How do you get a grip on a protein surface where oily side chains sit among charged ones? The site here is built mostly from β-strands, and it mixes the hydrophobic I3, I37 and V58 of the target with its acidic D27 and D39, its basic K56 and a histidine, H31. Covering nonpolar surface generally pays, but stripping water from a polar group costs energy unless the binder offers it a new partner.

The target is an HPr domain-containing protein from Clostridia, or possibly one domain of it.

Target sequence: MIIKNVMLHSAEDLRQFMYQAMQSSEDIGVHTADGKIADAKSILGLMALDYTKPVKVVTEDSTFIKHISQWIVNDPE

The binder is a nanobody, whose three binding loops are called CDR1, CDR2 and CDR3.

Starting design: QLQLVESGGGLVQAGGSMRLSCAASRNLLLYWVGWHRQAPGKQRELVAKIYVDETVYADSVKGRFTISRDNTKNTVYLQMNSLKVEDTAVYYCAAESATSGPDYWGQGTQVTVSS

The predicted pose of the binder on its target:
Amino acid sequence: MIIKNVMLHSAEDLRQFMYQAMQSSEDIGVHTADGKIADAKSILGLMALDYTKPVKVVTEDSTFIKHISQWIVNDPE
Amino acid sequence: QLQLVESGGGLVQAGGSMRLSCAASRNLLLYWVGWHRQAPGKQRELVAKIYVDETVYADSVKGRFTISRDNTKNTVYLQMNSLKVEDTAVYYCAAESATSGPDYWGQGTQVTVSS
Repeated sequence: MIIKNVMLHSAEDLRQFMYQAMQSSEDIGVHTADGKIADAKSILGLMALDYTKPVKVVTEDSTFIKHISQWIVNDPE
Repeated sequence: QLQLVESGGGLVQAGGSMRLSCAASRNLLLYWVGWHRQAPGKQRELVAKIYVDETVYADSVKGRFTISRDNTKNTVYLQMNSLKVEDTAVYYCAAESATSGPDYWGQGTQVTVSS
């Protein structure tokens, strides 16, 4: 299980992120500190999250993680 | 879609310990998973839930119950220590993807704590 903090700065970033998620055959979870979880392959789910802070991305797919590396942020936590 | 199967319930003396297991039919990366319990005549209440490394406990069980997960088995565990008669209930495994409450439920397992 791979966990990464991800910062998406724009609607375009979100569209590209979701496109990469749609290429994966694995489940990809995105969650925020308030406890909301979205399926990265669901536009309605993703649009409900707060992107003013980094979100946590959780998956078993290491190839997907490489494809989103431009948005990965290095927080102490 | 997502099936949840509880095991591990039964009869235990007060002060004893018991471990419940919840096996899921698929990975749990999209869900908070945990237990709710329902005593006779009472409403079903959250006991504990876990997502990845985050946990939530009811005040009544903090310090006595521990929820954990085995990422390799799609399984969530509830370790119940220092059991009280008041812990007697049917314990249901539940999974939720939203804040409005669980979307999937197991069939439940009876836990009975005798004095």

All the structures and binding effects that follow are computed, and none is measured. Residues are numbered sequentially along each chain, without an antibody numbering scheme.

At the start, CDR1 makes much of the interface. Its R26 forms a salt bridge with target D27, and its N27 hydrogen-bonds to the same aspartate. Binder L29 rests against target M1 and T59, L30 lies against target D27 and D39, and W32 covers target I37 while hydrogen-bonding to the backbone of target G35. In CDR2, Y51 meets target H31 and I37, and V52 meets target I3 and V58. Each design is made from the running best and compared with it, beginning with this one.

## Design 1: W32N and A98G

The prediction for W32N with A98G: roughly affinity-neutral. The small asparagine keeps tryptophan's hydrogen bond to target G35 but gives up target I37, while G98 in CDR3 just grazes target G35. Elsewhere, Y51 loses its packing and the backbone of L29 gains a hydrogen bond to target H31. Gains and losses may cancel, and the starting design stays.

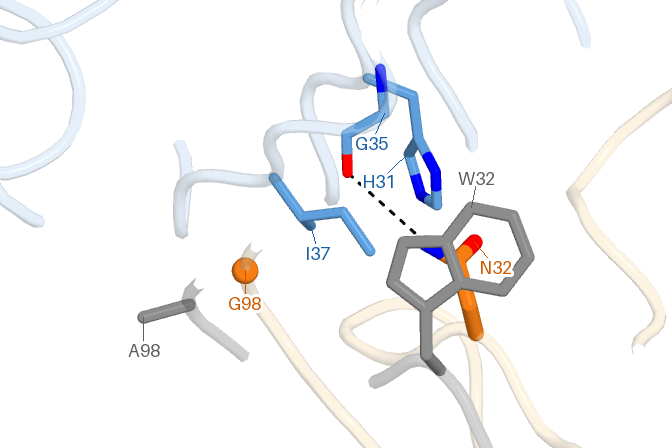
W32N and A98G near target H31, G35 and I37, with old side chains in gray, new ones in orange and target residues in blue. Dashes in these pictures mark polar contacts in a single prediction; the description keeps to bonds found in a majority of the models.

## Design 2: L30I

With L30I introduced, predicted affinity falls. Leucine lies against target D27 and D39, whereas the isoleucine version cannot be placed reliably on the target. The two residues are isomers, which suggests that shape matters here: isoleucine branches closer to the backbone. The edit is dropped.

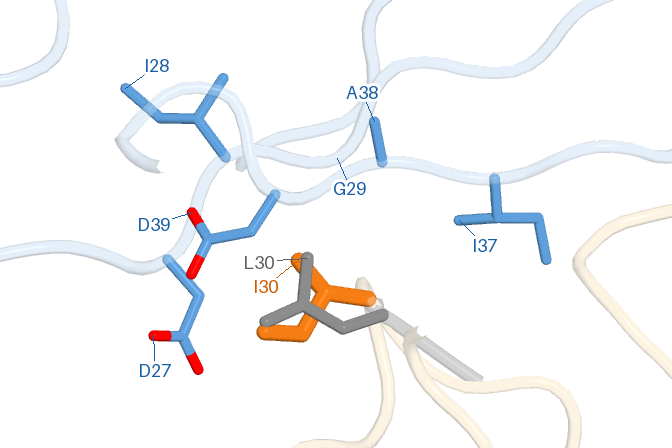
L30I beside target D27, I37 and D39.

## Design 3: D53K

There is reason to expect that D53K makes binding neither stronger nor weaker. This CDR2 aspartate only brushes target K56, and the lysine leans on target I3 instead. Reversing the charge may cost little because the original contact is so slight. D53 stays.

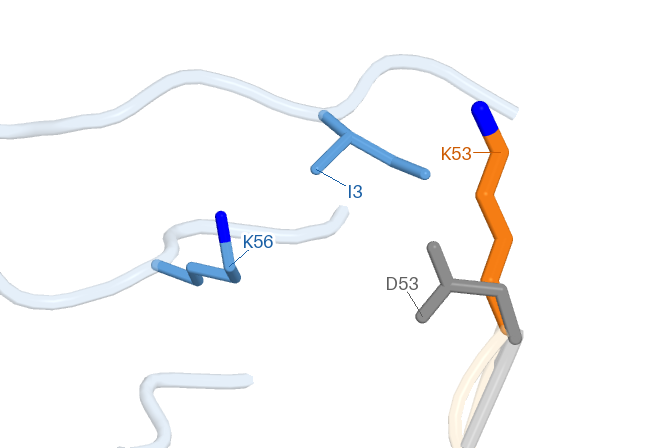
D53K with target I3 and K56.

## Design 4: L29I and P102S

The variant with L29I and P102S is predicted to be affinity-preserving. I29 keeps target M1 and trades T59 for D27, V58 and E60, while CDR3 position 102 has no lasting contact either way. The nanobody shifts, gaining a hydrogen bond from Y51 to target H31 but losing those made by N27 and W32. It looks like an even trade, and neither edit is kept.

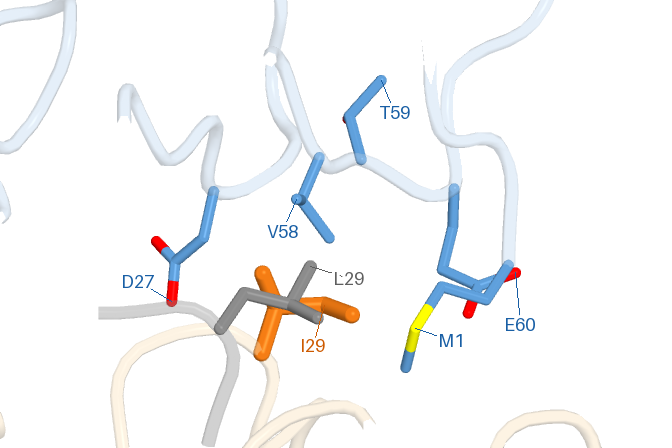
L29I among target M1, D27, V58, T59 and E60.

## Design 5: L30Y, Y31R and Y51G

If you make L30Y, Y31R and Y51G, predicted binding goes down sharply. The edits enlarge the residue against target D27 and D39, put a charge near target I37, and remove the ring that meets target H31 and I37. No dependable model of the complex emerges to separate these effects, and all three are discarded.

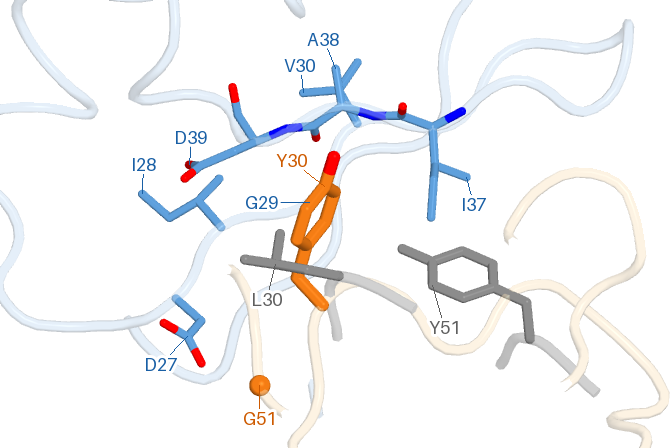
L30Y and Y51G with target D27, I37 and D39.

## Design 6: L29I, Y31F and W32N

The prediction for L29I, Y31F and W32N together: strongly affinity-enhancing. I29 nestles against target D27, I28, V58 and T59, and its backbone hydrogen-bonds to target H31. N32 keeps both the bond to target G35 and the contact with I37. F31, lacking tyrosine's hydroxyl, only skims target H31 and I37. CDR2 adjusts too, with Y51 moving onto target G35, V52 reaching target H31 and D53 settling against target K56.

L29I and W32N have each appeared in a neutral design, so the gain may come from their combination, from Y31F, or from both. All three carry forward in the new running best.

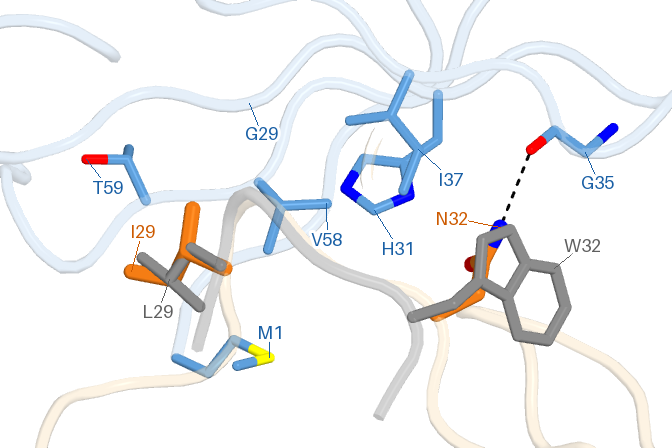
L29I and W32N with target H31, G35, I37, V58 and T59.

## Design 7: N27M, F31V and D53N

With N27M, F31V and D53N introduced, computed affinity falls steeply, and the binder has no well-defined placement. Methionine cannot reproduce N27's hydrogen bond to target D27, and neutral asparagine cannot keep the salt bridge that D53 now makes with target K56. Either loss could matter, as could removing the ring at binder position 31. Design 6 remains the running best.

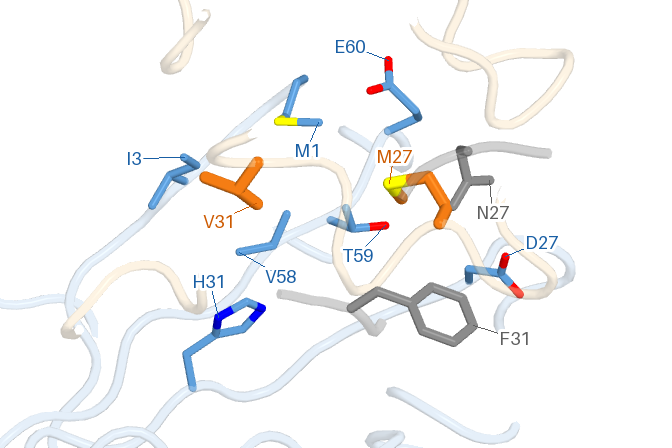
N27M and F31V with target D27, H31 and E60.

## Design 8: L30S, V52I and D53Q

There is reason to expect that L30S, V52I and D53Q make binding much weaker. Serine offers target D39 less surface, isoleucine adds bulk where valine fits among target I3, H31, K56 and V58, and glutamine removes the charge facing K56. These are only candidate causes, since the modelled complex is too uncertain to read. None of the edits is kept.

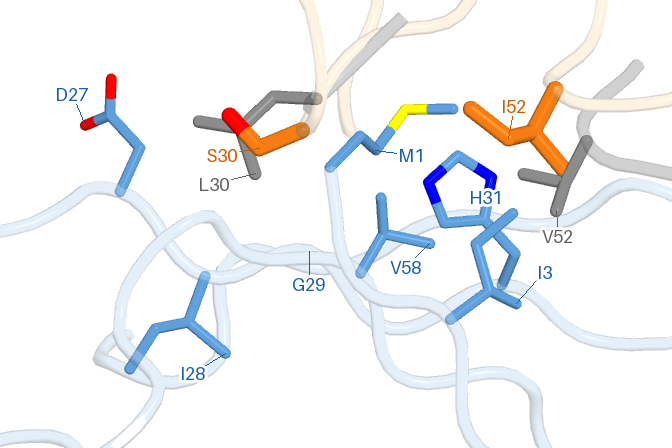
V52I and L30S with target I3, D27, H31 and V58.

## Design 9: L30K

Variant L30K is predicted to be strongly affinity-lowering, and is set aside. A lysine beside target D39 might look like a salt bridge in waiting, yet no convincing bound arrangement appears. Leucine's compact, branched shape seems to be worth more here than a complementary charge on a flexible chain.

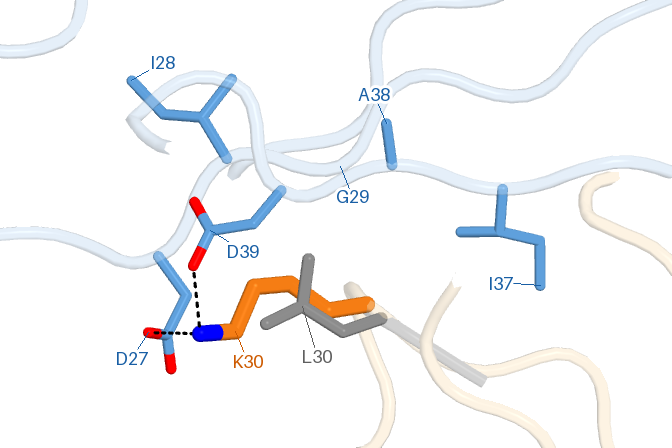
L30K near target D27, I37 and D39.

## Design 10: N32G and Y51P

Make N32G and Y51P, and modelled binding goes far down. Glycine loses the hydrogen bond to target G35 and retains only a glancing contact with I37. Proline gives up tyrosine's packing against G35 and scarcely reaches target H31. Both edits thus loosen the hold on the same stretch of target, a plausible cause of the drop, and neither survives.

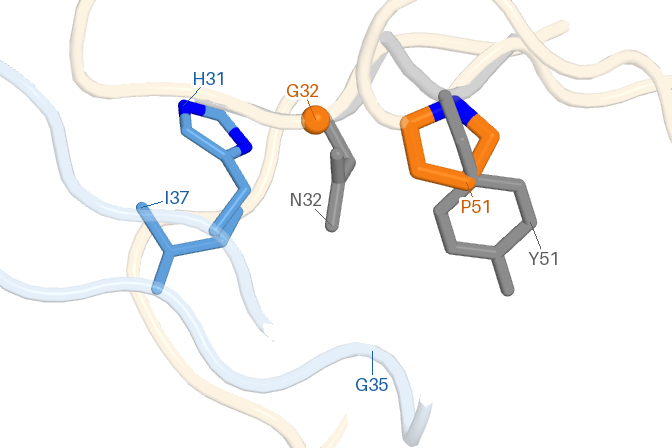
N32G and Y51P beside target H31, G35 and I37.

## Design 11: S97Y

The prediction for S97Y: affinity-reducing. Serine in CDR3 lightly touches target I37, while tyrosine makes a new hydrogen bond to the backbone of target D39. The contacts do not explain the loss, and S97 stays.

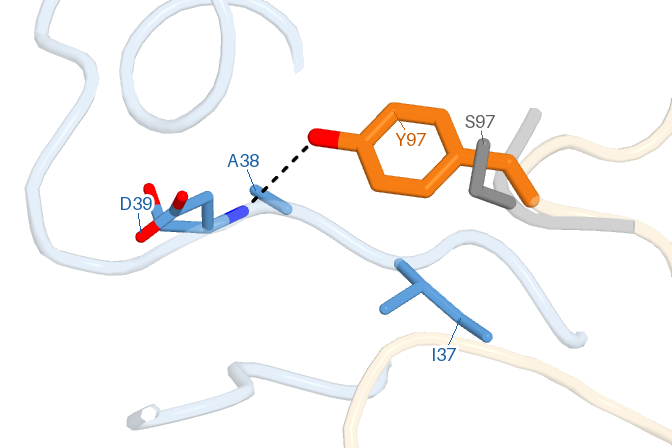
S97Y alongside target I37, A38 and D39.

## Design 12: A98G and G101V

With A98G and G101V introduced, predicted affinity rises. Neither CDR3 position has a persistent target contact beforehand. Afterwards G98 just brushes target K36 and I37, and V101 still has none. The benefit may lie in the loop's shape or flexibility, though it cannot be assigned to either edit. Both join the running best.

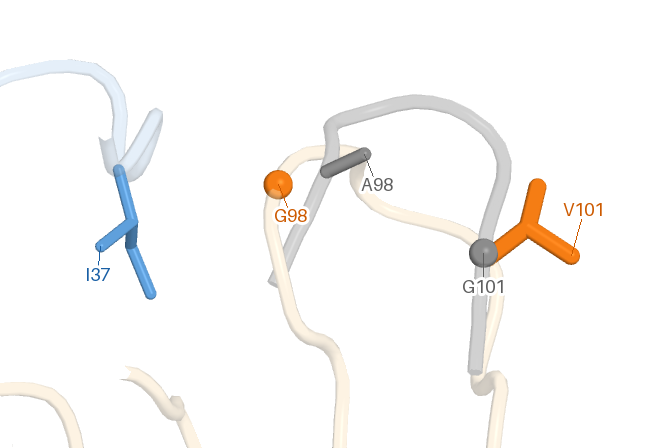
A98G and G101V with target I37.

## Design 13: I29V and V52E

Expect I29V with V52E to make binding much weaker. Valine trims the side chain that meets target D27, I28, V58 and T59, and glutamate brings a charge to the hydrophobic target residues I3 and V58. Either could spoil the fit, but there is no trustworthy structure to say which. Design 12 remains the running best.

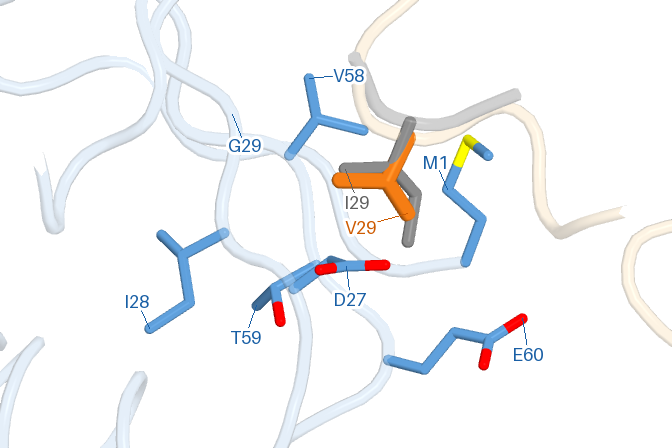
I29V among target D27, I28, V58 and T59.

## Design 14: N32Q and G98Y

The variant with N32Q and G98Y is computed to be strongly affinity-lowering, with no clear binding geometry. Glutamine's extra carbon may push the amide out of line with the backbone of target G35. Tyrosine may also crowd the spot where glycine approaches target K36 and I37. Both edits are dropped.

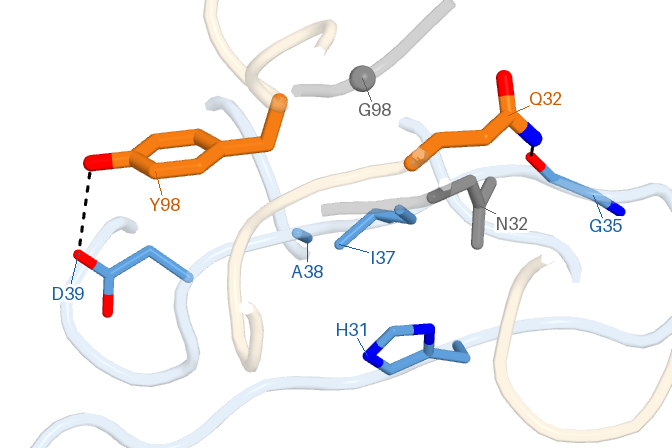
N32Q and G98Y near target H31, G35 and I37.

## Design 15: L30I and G98S

If you make L30I and G98S, predicted binding goes down a long way, and the binder's position becomes uncertain. Replacing the leucine against target D39 echoes design 2, where L30I alone is unfavorable. Serine near target K36 and I37 may add a cost of its own. The running best is unchanged.

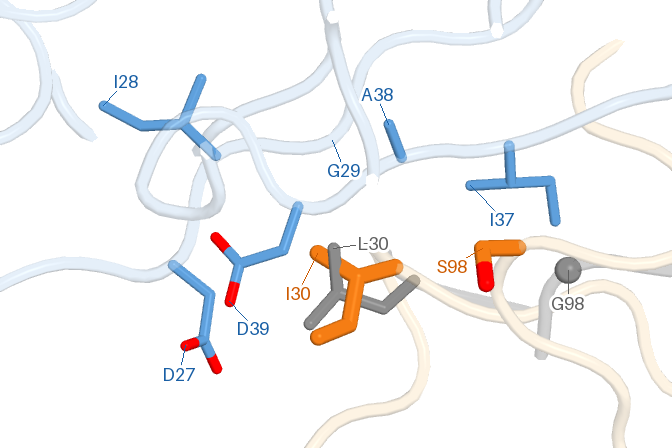
L30I and G98S with target D27, I37 and D39.

## Design 16: E54R

The prediction for E54R: affinity-enhancing. The CDR2 glutamate has no regular partner on the target, but arginine reaches a loop and hydrogen-bonds to the backbone of target A33. Binder V52 also picks up contact with target K56. Arginine is long and can donate hydrogen bonds, which probably helps, and its charge may suit a loop that includes target D34. This becomes the running best.

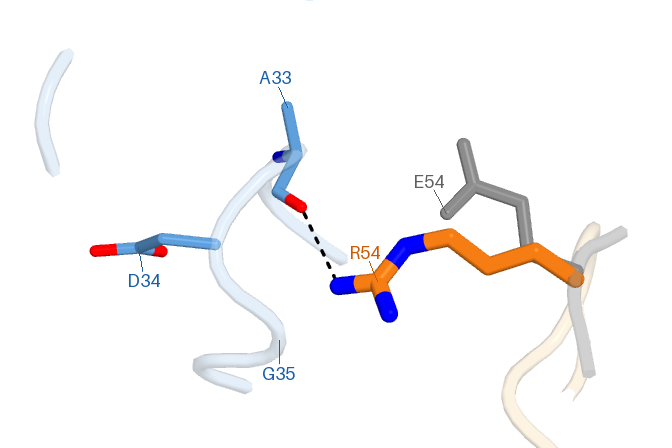
E54R beside target A33, D34 and G35.

## Design 17: N27R and N32L

With N27R and N32L introduced, modelled affinity falls sharply. R27 swaps the hydrogen bond to target D27 for a salt bridge with target E60. L32 still touches target I37, but loses the bond to G35, and the salt bridge from binder D53 to target K56 disappears too. The new charge pair apparently cannot repay these losses, so neither edit is kept.

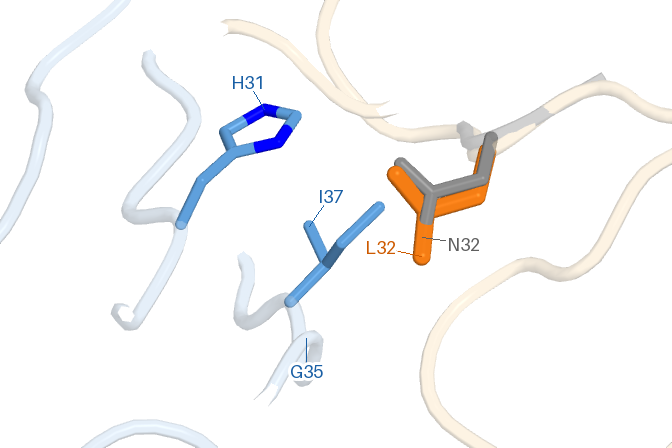
N32L with target H31, G35 and I37.

## Design 18: V52Q

There is reason to expect that V52Q makes binding much weaker. Glutamine keeps contact with target H31 and V58 but loses I3 and K56, and neighboring binder D53 loses its salt bridge. A small hydrophobic residue probably both fits this patch and helps position its neighbor. V52 stays.

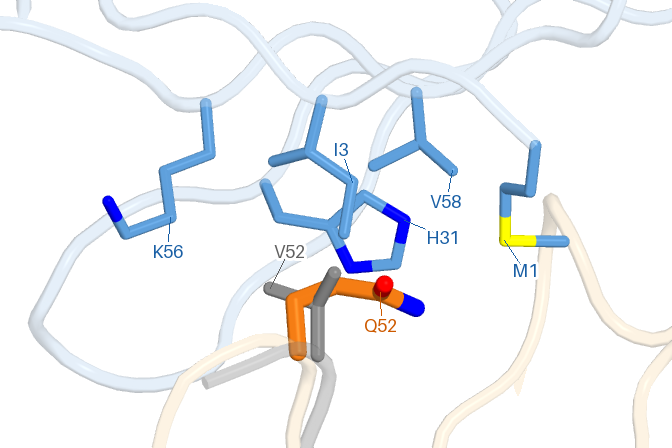
V52Q among target I3, H31, K56 and V58.

## The final design

The best overall is design 16, which carries L29I, Y31F, W32N, E54R, A98G and G101V. It is predicted to bind far better than the start, and its interface is modelled with confidence.

Final sequence: QLQLVESGGGLVQAGGSMRLSCAASRNLILFNVGWHRQAPGKQRELVAKIYVDRTVYADSVKGRFTISRDNTKNTVYLQMNSLKVEDTAVYYCAAESGTSVPDYWGQGTQVTVSS

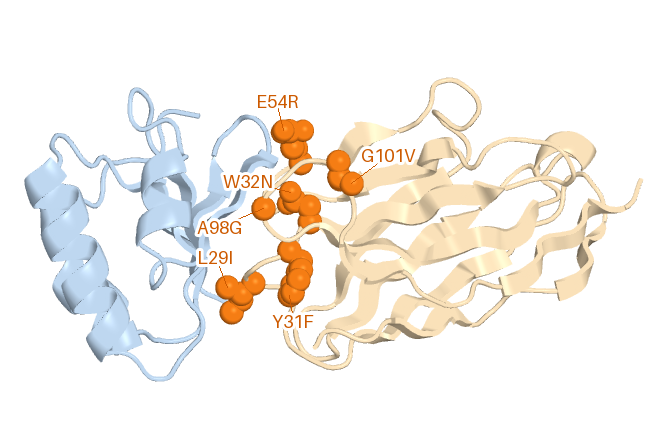
The whole final complex, with the target in pale blue, the binder in pale orange and side chains that differ from the start as orange spheres.

## What this target wants

The predictions favor an interface carried by CDR1 and CDR2, with aliphatic side chains of particular shapes. Binder I29 lies against target D27, I28, V58 and T59, L30 against target D39, and V52 among target I3, H31, K56 and V58. Single edits support leucine at 30 and valine at 52, while the case for I29, like that for F31, rests on combined edits.

Around these, the predictions favor well-placed polar partners: R26 and N27 for target D27, a short hydrogen-bonding N32 for the backbone of target G35, an acidic D53 for target K56, and a long, basic R54 for the backbone of target A33. Of these, only R54's benefit is isolated by a single edit. Y51 adds an aromatic ring over target G35, and CDR3 does well with G98 and V101 together despite their scant contact.

The changes to avoid, by the same predictions, are isoleucine or lysine at binder position 30, a polar side chain at 52 and tyrosine at 97. Be wary, too, of combinations that give up position 32's hydrogen bond, or that buy a new salt bridge at the price of established contacts.